The surface that the binder covered was a stretch of β-sheet edged by loops, on a glyoxalase/fosfomycin resistance/dioxygenase domain-containing protein from seed plants. Its strands offered aromatic rings, methionines and other nonpolar side chains, with charged groups around them.

The target sequence: MRRRLCGLVLDLRVLLCASSSRRQAERWRPRMAAGAATATLRWVLQLHRDVPRAARFYAEGLDFSVNVCTLRWAELQSGPLKLALMHTNDSNIASQRVYSSMLSFTVPDINSTVSKLMALGAELDGPIKYEIHGKVAALRCIDGHMLGLYEPA

The starting design, a 70-residue minibinder: GSDKPYKDMTEEELMAEWAEFEREMDEEERRLRAAGDEEGLRELEKTMALTFHMMTYGLEKIRERKRAEQ

In silico complex, binder last:
Amino acid sequence: MRRRLCGLVLDLRVLLCASSSRRQAERWRPRMAAGAATATLRWVLQLHRDVPRAARFYAEGLDFSVNVCTLRWAELQSGPLKLALMHTNDSNIASQRVYSSMLSFTVPDINSTVSKLMALGAELDGPIKYEIHGKVAALRCIDGHMLGLYEPA
Amino acid sequence: GSDKPYKDMTEEELMAEWAEFEREMDEEERRLRAAGDEEGLRELEKTMALTFHMMTYGLEKIRERKRAEQ
């Protein structure tokens, strides 16, 4: 009788392990936030040696609209996507073949967002800065990619 | 600097602040490069990216308000 109970427990343990794994996979799935007070992607950033030339490349070549363009910065738009171009004098930018981007997000509560991202493995890169225009922070996310956060005033 | 958030400015006021910021960044970049300060240059790029986020957000809000007034 005890051996049958052990056999049943082993079978139940196998069932519970499979059920537990299936339940964990079924429980975790991304949810789209509904309503206000969510993080929103502001833009993907590229570094360019000649910002006006890069802006023309995207505008004429890929039909981006241009929201602003200066010698140091451009914001381009294609539907919901914003592409940011920032000037660099780094002469080696063209020789690097690794994707390098900075994602930036407008957030409703920067302190809460920073705390959550740090719990997920991010590291704060310098202090949260408090400005009259709002609050800003930079983080290094998983594997060291840079993130920008902005909480508007 | 400004005494009010970018979103509360006119577009002309914001673009004037923007031009002044870029002049300040040009001067600081020249100083850091002359000193060979690579960490400072990386910090400057971070500062610019965060500031441009604030300014472009403000510009978007100014333009949205102007469209709503028309």

The structures and binding effects that follow, however plausible, were only predicted, never measured.

The binder's second helix lay across the sheet, with Ala49, Phe52 and His53 facing target residues that included Trp43, Trp73 and Met86. Its first helix presented acidic side chains to the target's Arg72. Each mutant was made from, and compared with, the working design, meaning the best one up to that point.

## Mutant 1: positions 22 and 52

Glu22→Tyr/Phe52→Asp was predicted to weaken binding. Glu22 had hydrogen-bonded to the target's Thr70, and Phe52 had rested against its Trp73 and Met86. The mutant could not be placed reliably. Putting a charge on that nonpolar patch was a plausible cost, but neither substitution was tested alone.

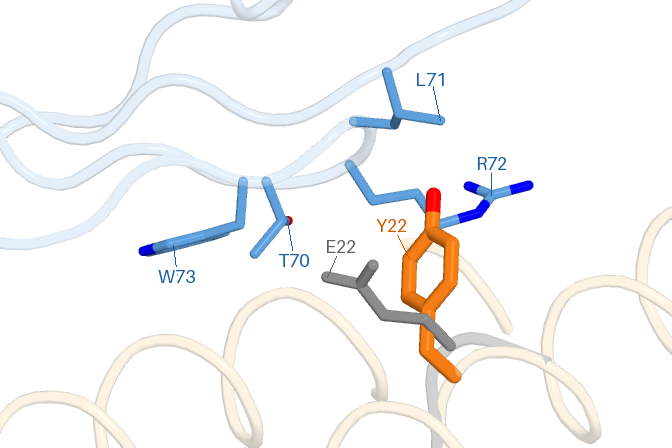
Glu22→Tyr, with the mutant laid onto the earlier design's pose, showing the old side chain in gray, the new in orange, and target Thr70, Arg72 and Trp73 in blue. Each close-up shows one of several predicted models, with close polar atoms joined by dashes; the text counts only contacts that most of the models share.

## Mutant 2: positions 22, 52 and 53

Glu22→Gln/Phe52→Leu/His53→Met left predicted binding about the same. Methionine could not replace the hydrogen bonds from His53 to the target's Ser104 and Thr106, but the pose was too uncertain to show what it did instead. The starting design stayed.

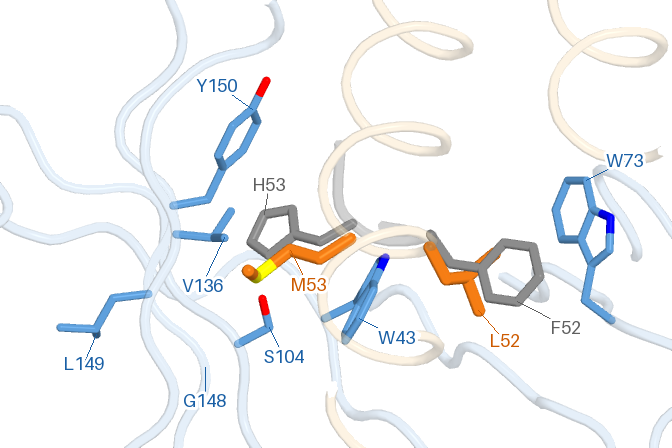
His53→Met and Phe52→Leu, with target Trp43, Trp73, Ser104 and Tyr150.

## Mutant 3: positions 5 and 52

With Pro5→Ala/Phe52→Tyr, the modelled interaction hardly changed, and neither substitution was kept. Tyrosine preserved the ring's contacts with the target's Trp73 and Met86. In the binder's opening loop, alanine only grazed target Ile132 and His133, where proline had leaned on Ile132 and Ala153.

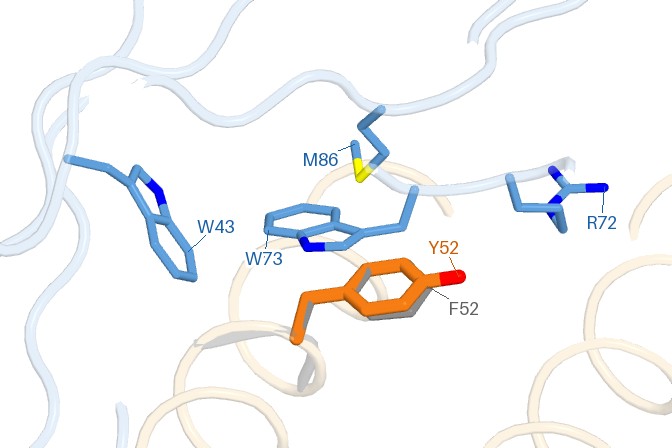
Phe52→Tyr, with target Trp43, Arg72, Trp73 and Met86.

## Mutant 4: positions 49, 52 and 53

Ala49→Pro/Phe52→Tyr/His53→Met was predicted to bind more tightly and became the working design. Pro49 kept alanine's contacts with the target's Met86 and Met102 and also reached its Leu45, while Tyr52 sat much as phenylalanine had. Met53 gave up histidine's hydrogen bonds but extended to target Val136, Gly148 and Leu149.

Fuller nonpolar coverage of the sheet may have outweighed both those lost bonds and the strain that proline usually brings to a helix. No single substitution could be credited.

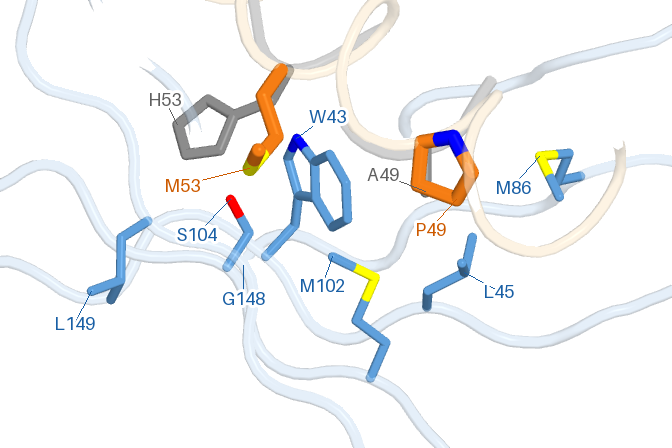
His53→Met and Ala49→Pro, with target Trp43, Leu45, Met86, Met102 and Leu149.

## Mutant 5: positions 45 and 57

Glu45→Met/Tyr57→His outperformed the working design in silico, and both substitutions were carried forward. Glu45, in the second helix, had hydrogen-bonded to the target's Thr88. Methionine instead lay against target Leu47 and Thr88, with a backbone hydrogen bond to Tyr99. His57 retained tyrosine's contacts with target Tyr150 and Pro152. A flexible, nonpolar chain beside that leucine was a reasonable explanation, although the two changes were not separated.

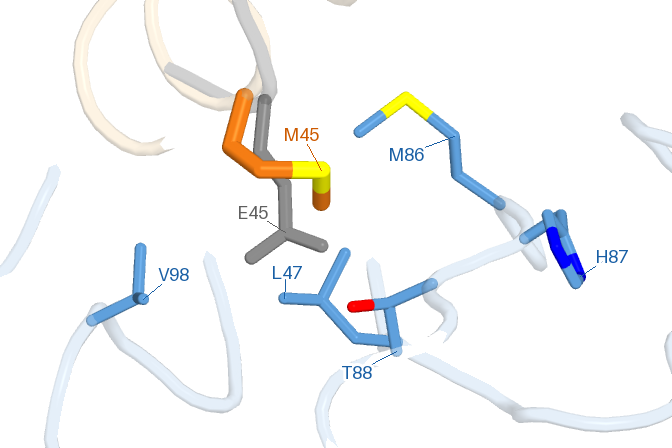
Glu45→Met, with target Leu47, Met86, Thr88 and Val98.

## Mutant 6: position 42

Arg42→Ile, on its own, was predicted to boost binding greatly, and it joined the working design. The binder's arginine had only brushed the target's Val98. Isoleucine settled against Arg97 in the same target loop, and its neighbours in the second helix gained too: Glu39 formed a salt bridge with target Arg97, and Met45 reached target Val98.

Removing a positive charge near that arginine probably let helix and loop fit together better. Arginine also has a hydrocarbon stem, which makes a suitable partner for isoleucine.

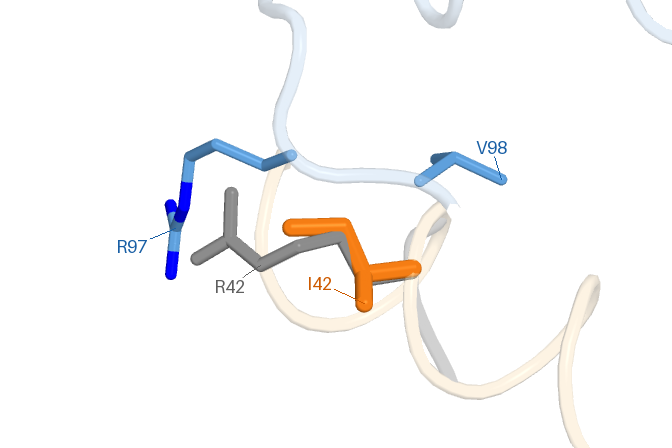
The binder's Arg42→Ile, with target Arg97 and Val98.

## Mutant 7: positions 3 and 5

Asp3→Lys/Pro5→Ala made no appreciable difference to predicted binding and was set aside. Position 3 skimmed the target's Ile132 whichever charge it carried, and alanine loosened proline's contact there. A hydrogen bond appeared between binder His57 and target Tyr150, without net benefit.

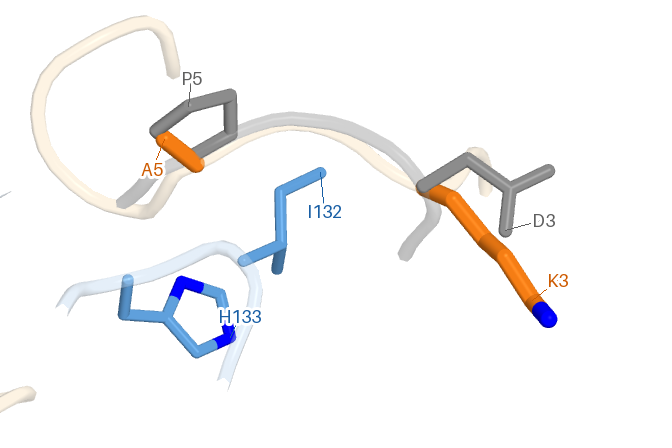
Pro5→Ala and Asp3→Lys, with target Ile132 and His133.

## Mutant 8: position 5

Pro5→Ala alone matched the working design in silico, so proline stayed. The contact with the target's Ile132 again became marginal, suggesting that it had contributed little.

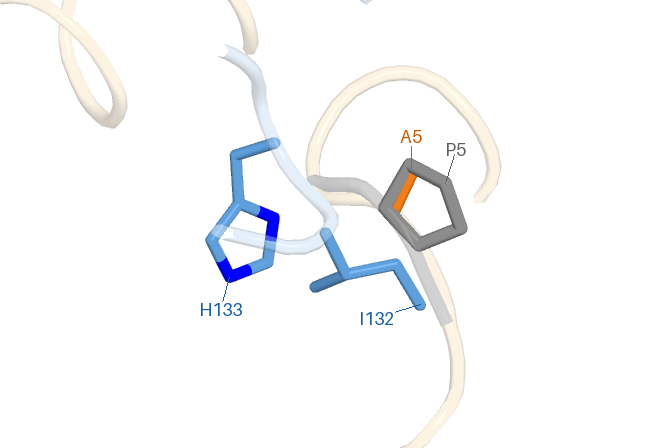
Pro5→Ala beside target Ile132 and His133.

## Mutant 9: positions 3, 5 and 8

After Asp3→Lys/Pro5→Ala/Asp8→Glu, the modelled interaction was much as before, and nothing was adopted. Lys3 and Ala5 remained at the fringe of the target's Ile132, while neither acid at position 8 made lasting contact.

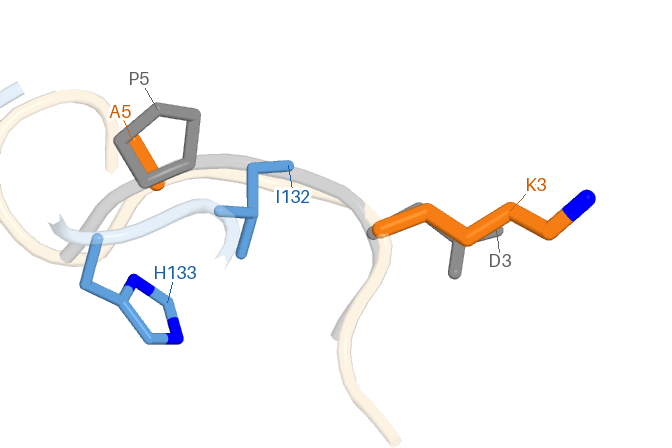
Pro5→Ala and Asp3→Lys near target Ile132 and His133.

## Mutant 10: position 33

Arg33→Leu was predicted neither to strengthen nor to weaken binding, and was not kept. From the first helix, both side chains only just reached the target's Asn89, with leucine also grazing its Ser91. The position seemed too peripheral for its charge to matter.

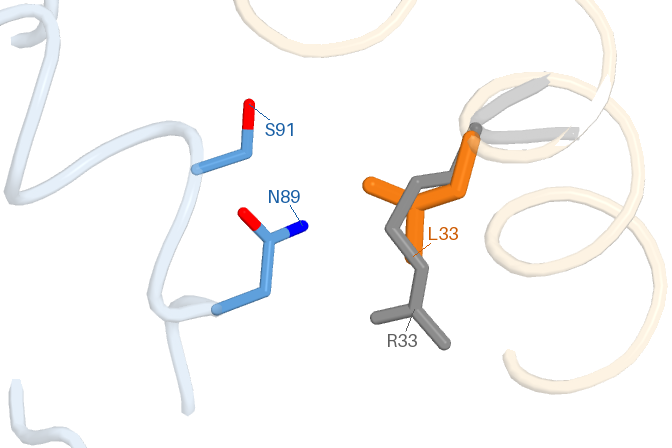
Arg33→Leu, with target Asn89 and Ser91.

## Mutant 11: positions 39 and 50

Glu39→Val/Leu50→Tyr was predicted to bind far more weakly and was dropped. Valine could not maintain the salt bridge to the target's Arg97. Tyr50 met the same target residues as leucine, Lys129 and Val136 through Ala138, yet binder Lys46 lost its bridge to target Asp125, and binder Met45 lost its contacts with target Thr88 and Tyr99. The missing charge, a bulky ring shifting the helix, or both could have been responsible.

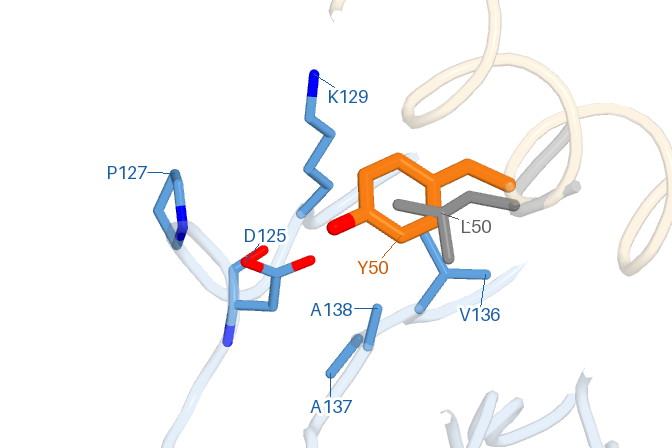
Leu50→Tyr, with target Asp125, Lys129, Val136 and Ala138.

## Mutant 12: positions 6 and 42

The modelled interaction got much weaker with Tyr6→Phe/Ile42→Lys, so the working design stood. Phe6 preserved tyrosine's contact and backbone hydrogen bond with the target's His133. Lys42, however, lay against target Val98 rather than Arg97, and binder Glu39 lost its bridge to that arginine. This pointed to the restored positive charge as the likelier cause.

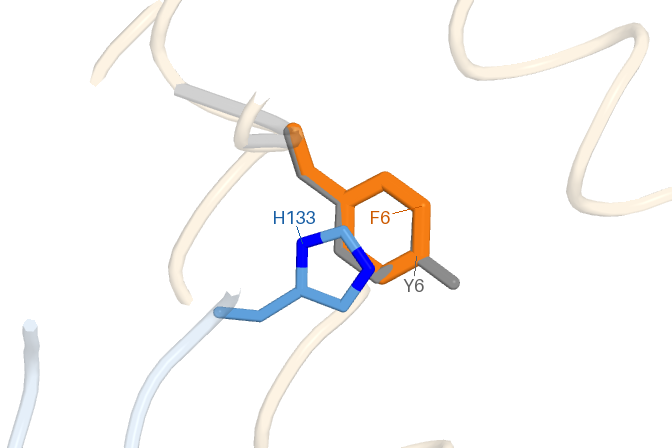
Tyr6→Phe beside target His133.

## Mutant 13: positions 42 and 53

Ile42→Glu/Met53→Phe underperformed badly in silico and was discarded. Glu42 formed its own salt bridge with the target's Arg97, but the one from binder Glu39 disappeared. Phe53 lost methionine's contacts with target Val136 and Gly148, along with a backbone hydrogen bond to the target's Arg42, and met its Ser104 and Phe105 instead. The acids may have competed for one partner, and the rigid ring may have fitted the sheet less well.

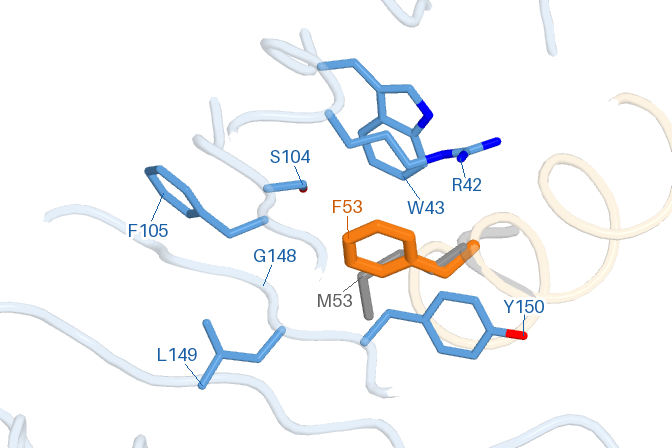
Met53→Phe, with target Arg42, Trp43, Ser104, Phe105 and Tyr150.

## Mutant 14: positions 39, 46 and 63

Glu39→Ile/Lys46→Glu/Arg63→Glu was predicted to diminish binding and went no further. Ile39 gave up the bridge to the target's Arg97, and Glu63 the hydrogen bond to the backbone of its Asn67. Lys46 had paired with target Asp125 while sitting near the like charge of target Arg140; glutamate simply exchanged the attraction and repulsion. The outright losses at 39 and 63 therefore seemed the better explanation.

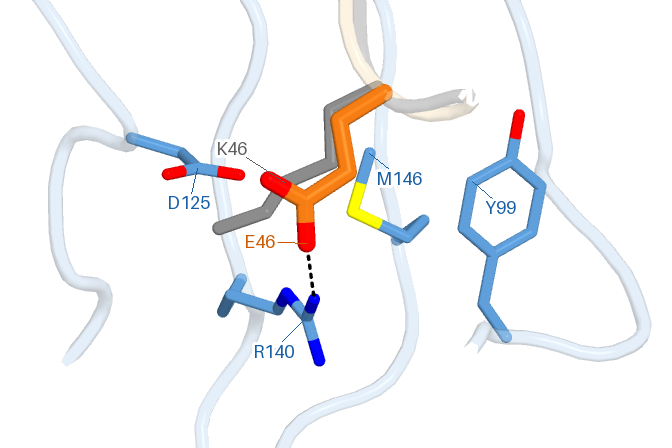
Lys46→Glu, with target Tyr99, Asp125 and Arg140.

## Mutant 15: positions 1 and 3

Predicted binding held steady with Gly1→Pro/Asp3→Lys, and the working design was unchanged. Neither residue at position 1 engaged the target consistently, and position 3 still only skirted the target's Ile132.

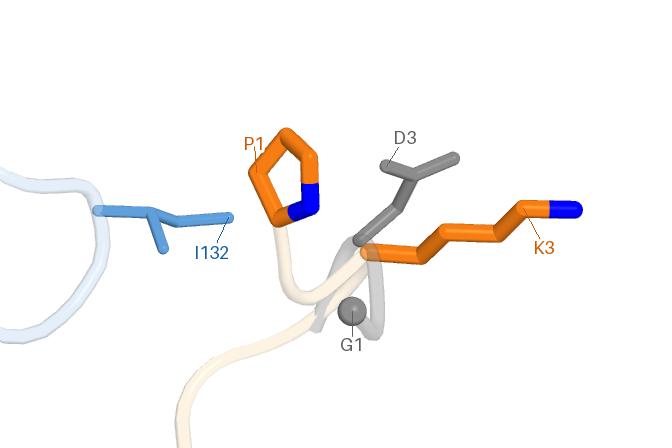
Asp3→Lys and Gly1→Pro, with target Ile132.

## Mutant 16: positions 15, 45 and 57

Met15→Phe/Met45→Phe/His57→Trp was predicted to weaken binding sharply and was rejected. Phe15 made firmer contact with the target's Val68, and Trp57 added its Thr106. But Phe45 retained only target Thr88, losing Leu47, Val98 and the hydrogen bond to Tyr99. Perhaps a ring could not follow the surface as methionine had, though any of the three larger side chains might have disturbed the fit.

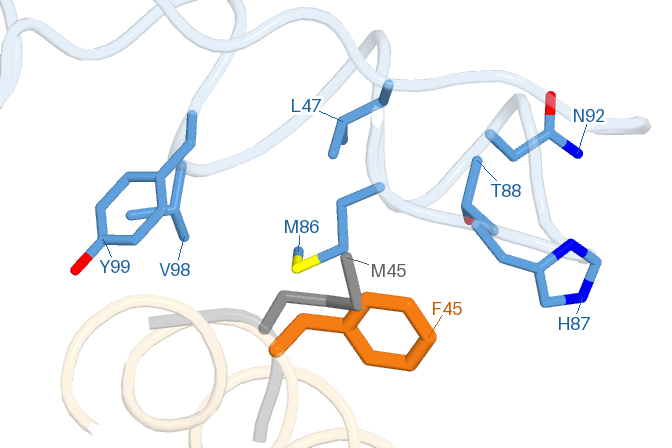
Met45→Phe, with target Leu47, Thr88, Val98 and Tyr99.

## Mutant 17: positions 29, 49 and 57

With Glu29→Asp/Pro49→Ile/His57→Tyr, the modelled interaction became far weaker, and the mutant was abandoned. No dependable pose emerged, so contacts could not explain the result. A shorter acid might have struggled to reach the target's Arg72 and Asn89, or branched isoleucine might have crowded proline's site on the sheet.

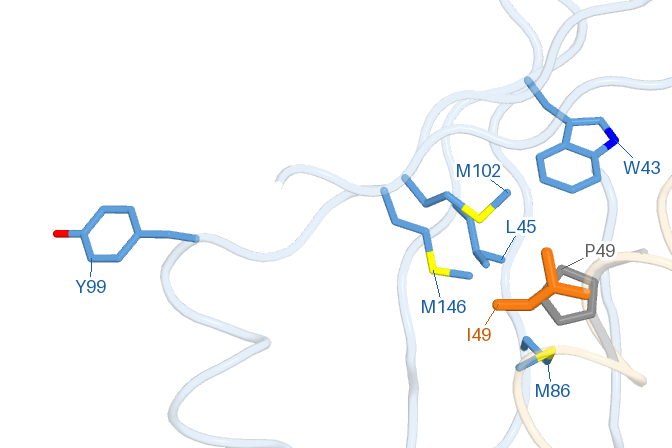
Pro49→Ile, with target Trp43, Leu45, Met86 and Met102.

## Mutant 18: position 66

Lys66→Arg performed on a par with the working design in silico and was not retained. It conserved the charge near the end of the second helix, where neither side chain held on to the target.

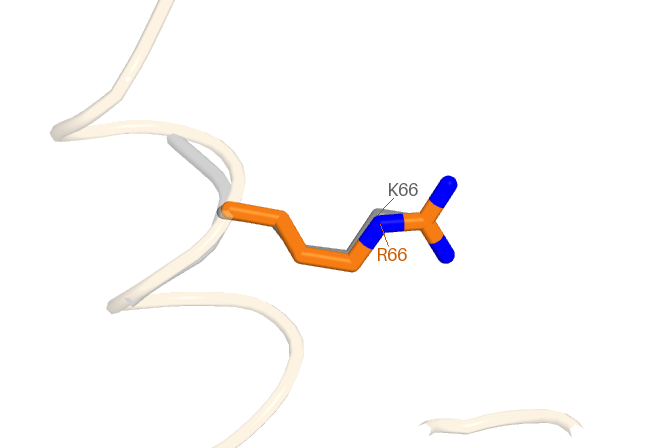
Lys66→Arg, with no target residue close enough to be drawn.

## Mutant 19: positions 15, 29 and 41

Met15→Gln/Glu29→His/Leu41→Phe was predicted to bind much more weakly and was left behind. Gln15 lost a faint contact with the target's Val68. His29 replaced the salt bridge to target Arg72 with a hydrogen bond, and touched target Asn89 without the former hydrogen bond. Phe41 also pressed against that asparagine. Poorer charge pairing and crowding of the loop were both possible causes.

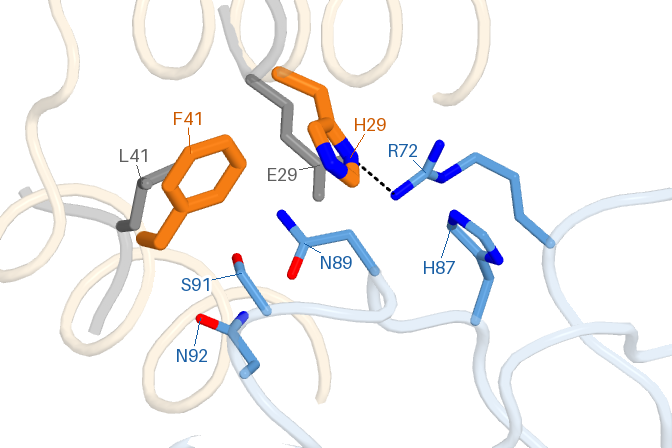
Glu29→His and Leu41→Phe, with target Arg72, Asn89, Ser91 and Asn92.

## The overall result

The best design was mutant 6, which carried Arg42→Ile/Glu45→Met/Ala49→Pro/Phe52→Tyr/His53→Met/Tyr57→His, all in the second helix. It was predicted to bind far more tightly than the starting design, and its interface was modelled with confidence.

Its sequence: GSDKPYKDMTEEELMAEWAEFEREMDEEERRLRAAGDEEGLIELMKTMPLTYMMMTHGLEKIRERKRAEQ

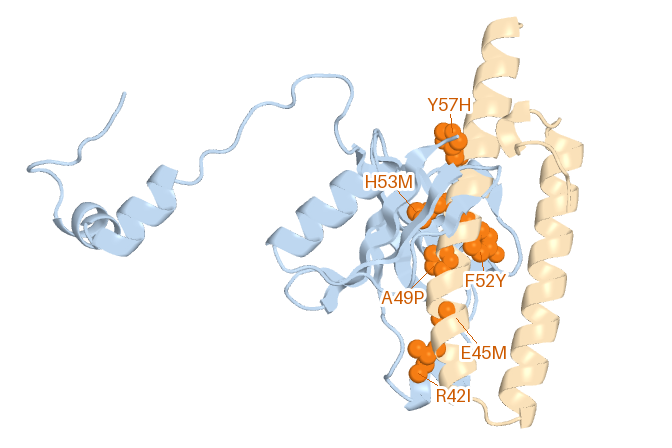
The whole final complex, with the target in pale blue, the binder in pale orange, and side chains that differ from the start as orange spheres.

## What this target wanted

The predictions favored a largely nonpolar helix face across the sheet: flexible methionines at binder positions 45 and 53, compact proline at 49, leucine at 50, and an aromatic ring at 52 against the target's Trp73 and Met86. Those preferences came from combined substitutions. The clearest single lesson was uncharged isoleucine at 42, beside the target's Arg97.

Around that core, they favored keeping the binder's polar partnerships: Glu39 with target Arg97, Glu29 with target Arg72, Lys46 with target Asp125, and Arg63 with the backbone of target Asn67. The substitutions tried at binder positions 1, 3, 5, 8, 33 and 66 offered little. The features to avoid, judging from mutants predicted to bind more weakly, were a charge at binder position 42 or 52, bulky rings at 45, 50 or 53, and loss of the glutamate at 29 or 39.